# Mutating a nanobody against a VapB-type antitoxin

The target is a VapB-type antitoxin from Vulcanisaeta.

Target sequence: MSIDIPEEIRRIVEEITINKLSDIKGKTETLSFVDSVIEELRKRGINLNDDLEAMVRPYIVDILWTLRKRGTVSMDDDLLHFSVTKQGS

Starting nanobody, numbered sequentially along the chain: QVQLQESGGGLVQAGGSLRLSCAASGSLRGLLYMGWYRQAPGKEREFVAAITSFGSTKYRDSVKGRFTISRDNAKNTVYLQMNSLKPEDTAVYYCAALIFRRGAYYLYWGQGTQVTVSS

This is the structural model for those sequences.
Amino acid sequence: MSIDIPEEIRRIVEEITINKLSDIKGKTETLSFVDSVIEELRKRGINLNDDLEAMVRPYIVDILWTLRKRGTVSMDDDLLHFSVTKQGS
Amino acid sequence: QVQLQESGGGLVQAGGSLRLSCAASGSLRGLLYMGWYRQAPGKEREFVAAITSFGSTKYRDSVKGRFTISRDNAKNTVYLQMNSLKPEDTAVYYCAALIFRRGAYYLYWGQGTQVTVSS
Repeated sequence: MSIDIPEEIRRIVEEITINKLSDIKGKTETLSFVDSVIEELRKRGINLNDDLEAMVRPYIVDILWTLRKRGTVSMDDDLLHFSVTKQGS
Repeated sequence: QVQLQESGGGLVQAGGSLRLSCAASGSLRGLLYMGWYRQAPGKEREFVAAITSFGSTKYRDSVKGRFTISRDNAKNTVYLQMNSLKPEDTAVYYCAALIFRRGAYYLYWGQGTQVTVSS
């Protein structure tokens, strides 16, 4: 699953995800956040065909869950919402 | 489209262990995560544990350290190893999968498997 995302795209997705997290000011819907990252990728001219999008959307979620493990993101037990914490790693 | 089948539930004494399995049939293209929820009589369904398609995990605080979620990609199966079981873990356990496909998110559920922990 992860082997089909080009390295350049992975870096851009990570950059956009981190940048958008810095603007988060409260409880945020996880899937709406994923949508916003996808929209930013498209604005930058990244061609997200169906196959690539099917891998990138899960990748964004995995980034959020990784950051939660490190303490940068706090997630509700319903998996539908998260917030950004000031303390990480 | 996607069908989820749980197995491995049963009756166990407090302190015991069970391993739940959830086998998925159909395509998991676009899978965000698979995981487990549980529902005790008269209570709301609650999150237990989940694993993303890339392997990151999340656990409900009350099960962290006792339950372990894992995935066998070759079999499209997720497992929940439940150790140090307590009577409060008694519930029907449901497998769930969140998949993005054709511009929309779909949440699929299994039929549930009963876990009963006696004191």

All structures and effects on binding are computed predictions, not measurements.

## CDR1, CDR2 and the helix carrying target Asp62

The first trial combines L31W, L32N and F54I. The binder's Leu31 only grazes target Pro58, its Leu32 rests on target Pro58 and Val61, and its Phe54 covers target Ser2, Pro58, Tyr59 and Asp62. The result is a large predicted loss. The complex cannot be modelled reliably, so lost hydrophobic packing is only a guess at the cause.

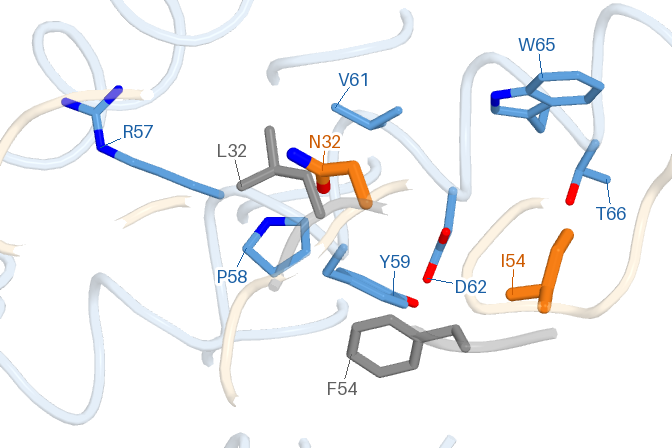
F54I and L32N near target Pro58, Tyr59, Val61 and Asp62, with old side chains gray, new ones orange and target residues blue. The close-ups each come from a single predicted structure, whose polar contacts are dashed; the description keeps to bonds found in a majority of the models.

Again from the starting design, S56I replaces a CDR2 serine that hydrogen-bonds to target Asp62 and Thr66. Computed binding is essentially unchanged, and the serine stays. The isoleucine lies against target Trp65 and Lys69, so nonpolar packing may make up for the missing hydrogen bonds.

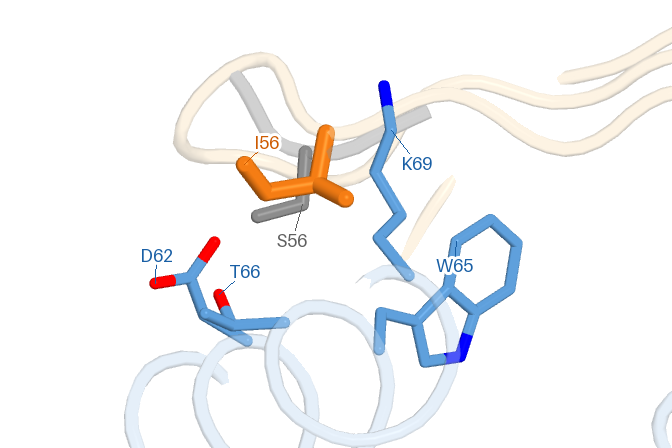
S56I beside target Asp62, Trp65, Thr66 and Lys69.

The next trial joins L31K and S56N with Y105F, at a CDR3 tyrosine that touches target Leu31 and hydrogen-bonds to target Asp35 and Arg57. Computed binding goes down sharply. Binder Lys31 remains peripheral and binder Asn56 still bonds to target Asp62 and Thr66, but the phenylalanine keeps only its packing. The missing hydroxyl is the likeliest cause, though this trial does not isolate it.

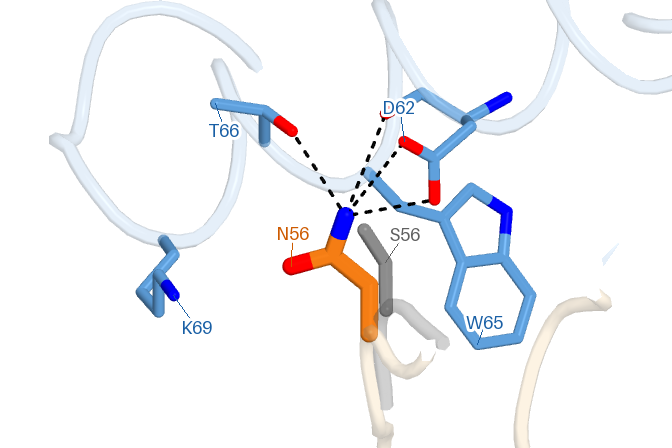
S56N with target Asp62, Trp65, Thr66 and Lys69.

T52L, F54Y and S56R change the CDR2 residues surrounding target Asp62, including a threonine that hydrogen-bonds to it and leans on target Trp65. Together they are predicted to weaken binding. The new arginine forms a salt bridge with target Asp62, and the tyrosine bonds to the backbone of target Met55. However, the leucine cannot replace the threonine's hydrogen bond, the arginine sits near the like charge of target Lys69, and CDR1 loses some packing. These costs may outweigh the additions.

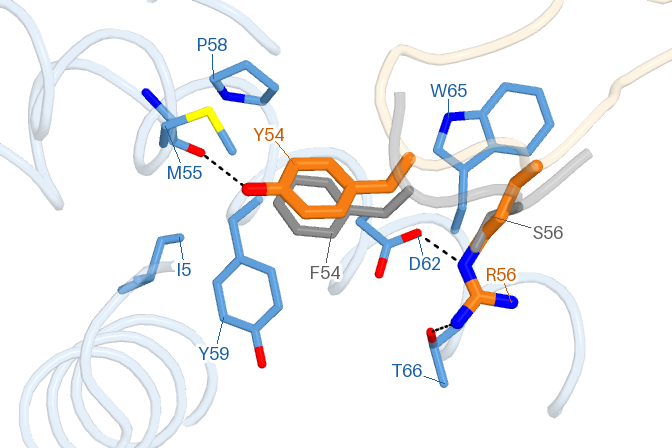
F54Y and S56R among target Met55, Pro58, Tyr59, Asp62 and Thr66.

L32Y and F54I, both at residues covering target Pro58, come next with K58E. Binder Lys58 lies along target Trp65, Arg68, Met75 and Leu79 and pairs with target Asp77. The predicted effect is strongly negative. The tyrosine gains a hydrogen bond to target Arg57, but neither it nor the isoleucine covers Pro58. The glutamate pairs with target Arg68 and abandons Met75, Asp77 and Leu79. Uncovering either patch could contribute.

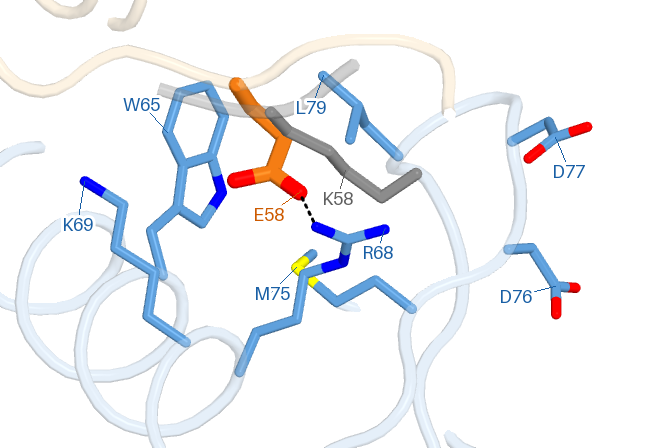
K58E near target Trp65, Arg68, Met75, Asp77 and Leu79.

T52I alone replaces the threonine that contacts target Asp62 and Trp65. It is predicted to impair binding. Isoleucine touches both residues but offers no hydrogen bond, and some CDR1 contacts disappear. The target's carboxylate probably prefers a polar partner here.

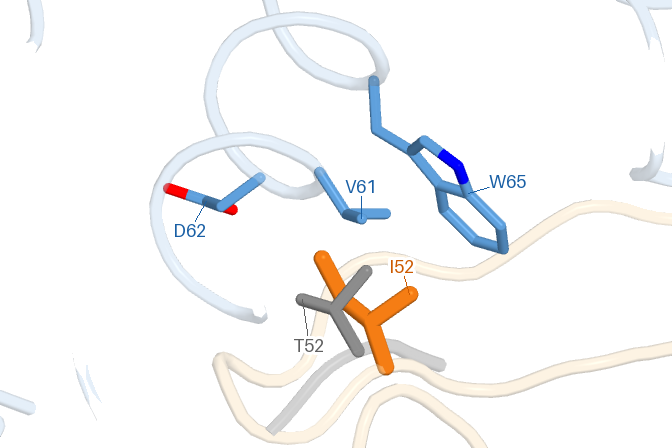
T52I beside target Val61, Asp62 and Trp65.

## CDR3 near target Asp35, and the edge of CDR1

Y105F on its own removes the hydroxyl that bonds to target Asp35 and Arg57. This brings a large predicted loss, and the starting design remains the best design so far. No dependable arrangement of the complex emerges. Since only one oxygen is gone, its hydrogen bonds look like an important anchor.

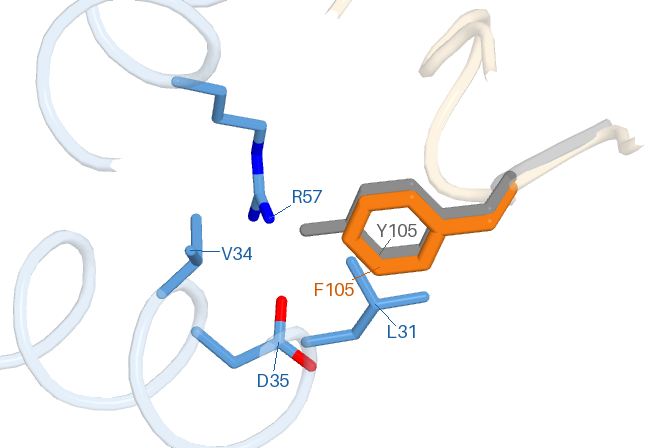
Y105F with target Leu31, Val34, Asp35 and Arg57.

L31M changes the CDR1 leucine that skims target Pro58. Computed binding goes up, making this the best design so far. Methionine hardly reaches the proline either, so the contacts do not explain the gain.

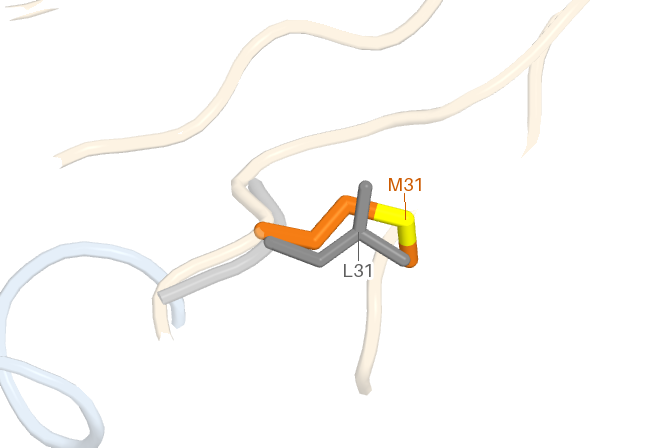
L31M, with no target residue close enough to be drawn.

## Around target Trp65 and Leu79

With L31M carried forward, T52S, S56R and Y105F alter residues that hydrogen-bond to target Asp62, Thr66, Asp35 and Arg57. The combination is predicted to weaken binding greatly. The arginine again pairs with target Asp62, but binder Ser52 fails to bond to it despite having a hydroxyl, and binder Phe105 merely touches target Leu31. Given its effect alone, Y105F may be explanation enough.

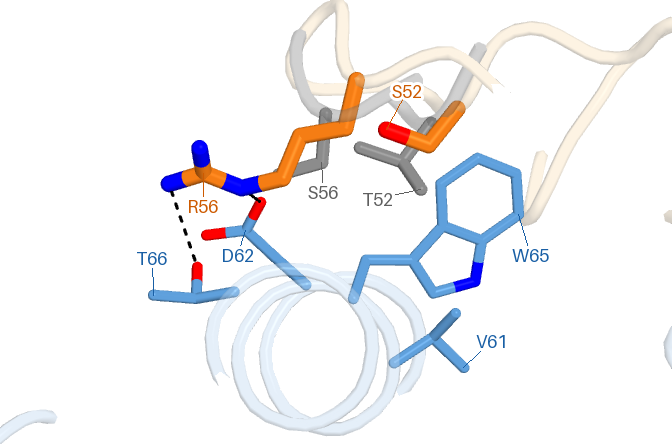
S56R and T52S near target Val61, Asp62, Trp65 and Thr66.

Y33F takes the hydroxyl off a CDR1 ring lying against target Trp65 and Leu79. The predicted effect is positive, and the mutation joins L31M in the best design so far. Phenylalanine keeps the same partners. The hydroxyl had no hydrogen bond to the target, so a less polar ring plausibly costs less to bury on this hydrophobic patch. The contrast with binder Tyr105 shows why it pays to check what a hydroxyl is doing.

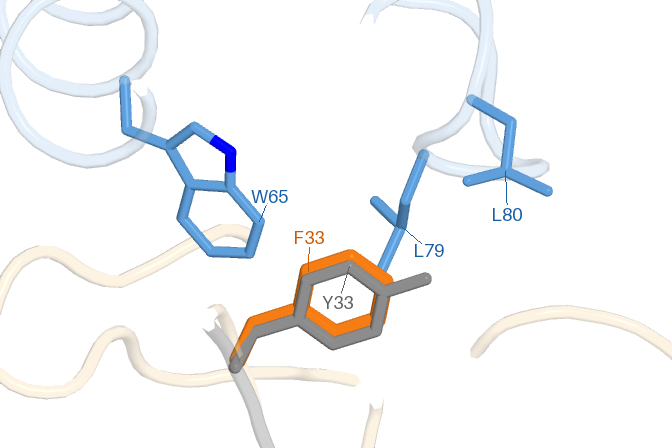
Y33F beside target Trp65, Leu79 and Leu80.

L32F, K58Y and F100Y span all three CDRs. The leucine sits on target Pro58 and Val61, the lysine pairs with target Asp77, and the phenylalanine rests against target Glu53 and Arg57. Computed binding goes down steeply. Binder Phe32 extends its packing, while the tyrosines at 58 and 100 bond to the target's Met75 backbone and Arg57, respectively. The lysine's salt bridge is gone, though, and binder Ser56 loses hydrogen bonds, suggesting that the added bulk unsettles CDR2.

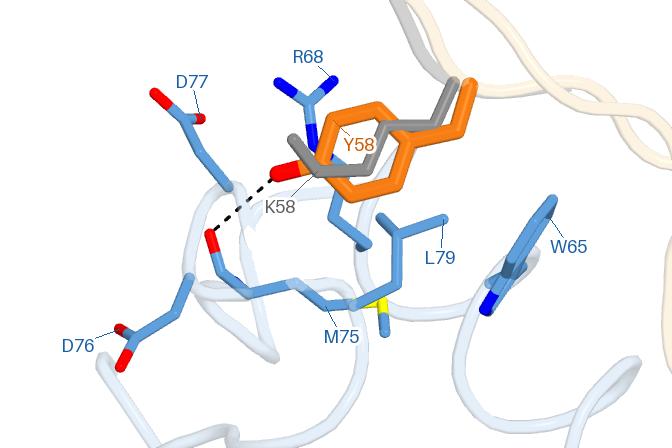
K58Y among target Trp65, Arg68, Met75, Asp77 and Leu79.

I51Y enlarges a CDR2 residue that only brushes target Trp65. The predicted effect is neutral, and the mutation is not kept. The tyrosine is just as marginal to the interface, which probably explains why little changes, although binder Phe33 now reaches target Leu80.

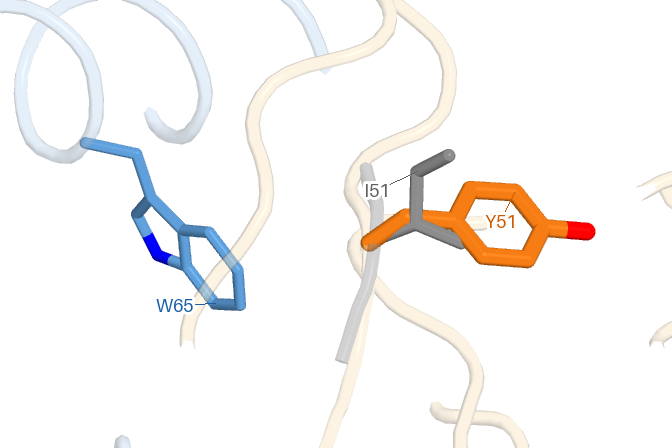
I51Y near target Trp65.

K58Y now comes alone, replacing the lysine that stretches past target Trp65 to Asp77. The outcome is a predicted loss. Tyrosine preserves the packing and bonds to the backbone of target Met75, but it cannot form the salt bridge. The positive charge seems to matter beyond simply filling the space.

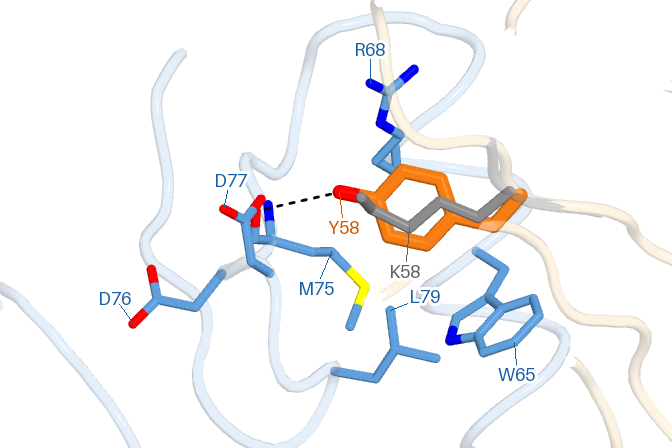
K58Y with target Trp65, Arg68, Met75, Asp76, Asp77 and Leu79.

## The target helix from Asp50 to Tyr59

F100Y, R102G and L107D all fall in CDR3. Binder Phe100 lies against target Glu53 and Arg57, whereas binder Arg102 and Leu107 have no lasting contact with the target. The set is predicted to improve binding, and all three mutations enter the best design so far. The new tyrosine retains the packing and adds a hydrogen bond to target Glu53. That bond is a plausible contributor, but the other mutations could act through loop flexibility or charge, so none can take the credit alone.

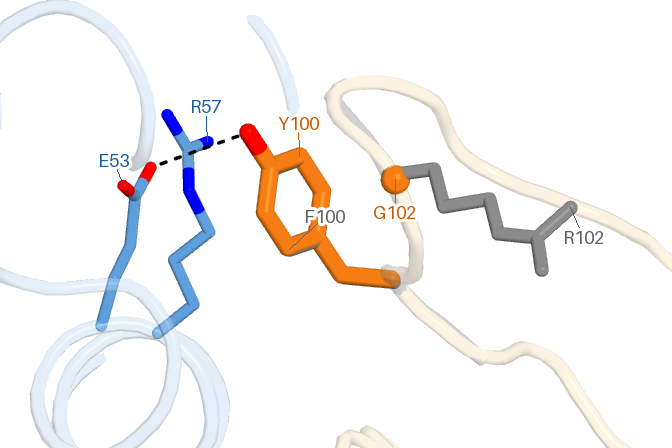
F100Y and R102G with target Glu53 and Arg57.

R29S is combined with K58Y and Y105F. Binder Arg29, in CDR1, pairs with target Asp51, bonds to the backbone of target Asp50 and touches target Ala54. The lysine holds target Asp77, and the tyrosine holds target Asp35 and Arg57. A large predicted loss follows. The serine scarcely reaches target Ala54, and the two new rings keep their packing without the original polar partners. Both K58Y and Y105F are unfavorable alone, so the cost of R29S remains unknown.

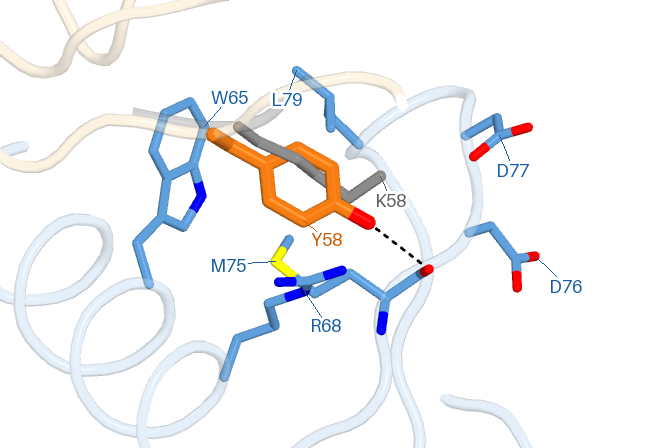
K58Y beside target Trp65, Arg68, Met75 and Asp77.

F54V shrinks the CDR2 side chain that spans target Pro58, Tyr59 and Asp62. It is predicted to impair binding severely. Valine reaches only Asp62, and binder Ser56 loses its backbone hydrogen bond to that residue. A small branched side chain apparently cannot cover this face of the helix, which also fits both trials containing F54I.

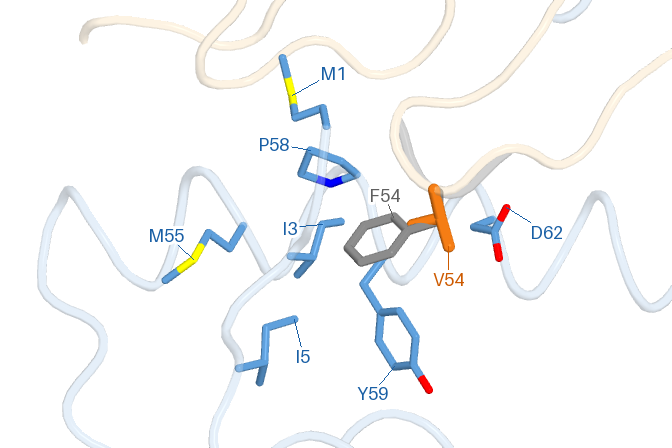
F54V near target Met55, Pro58, Tyr59 and Asp62.

## The whole interface

The best design overall carries L31M, Y33F, F100Y, R102G and L107D. It shows a large predicted gain over the start, and its interface is modelled with confidence.

Final sequence: QVQLQESGGGLVQAGGSLRLSCAASGSLRGMLFMGWYRQAPGKEREFVAAITSFGSTKYRDSVKGRFTISRDNAKNTVYLQMNSLKPEDTAVYYCAALIYRGGAYYDYWGQGTQVTVSS

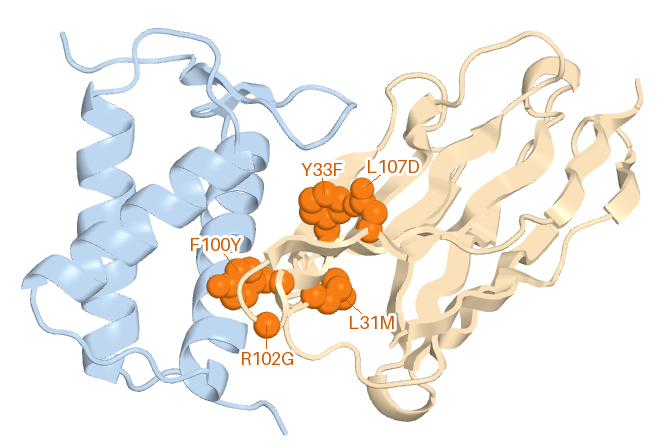
The whole final complex, with the target pale blue, the binder pale orange and side chains that differ from the start as orange spheres.

The predictions favor a binder that combines aromatic packing with well-placed polar groups. Single mutations make the clearest case for four binder residues. Tyr105 offers its hydroxyl to target Asp35 and Arg57, and Phe54 lays a ring over target Pro58 and Tyr59. Thr52 hydrogen-bonds to target Asp62, and Lys58 brings a long, positive side chain to target Asp77.

At binder position 33, the predictions prefer phenylalanine to tyrosine against target Trp65 and Leu79. They also favor binder Met31, for no visible reason, and Tyr100, Gly102 and Asp107 as a group. Binder Arg29 and Leu32 keep their contacts in the final design, though neither is tested alone, while positions 51 and 56 each tolerate a substitution.

The changes to avoid are removing the hydroxyl at binder position 105, shrinking the ring at 54, putting a hydrophobic residue at 52 and giving up the charge at 58, even when the replacement makes new contacts of its own.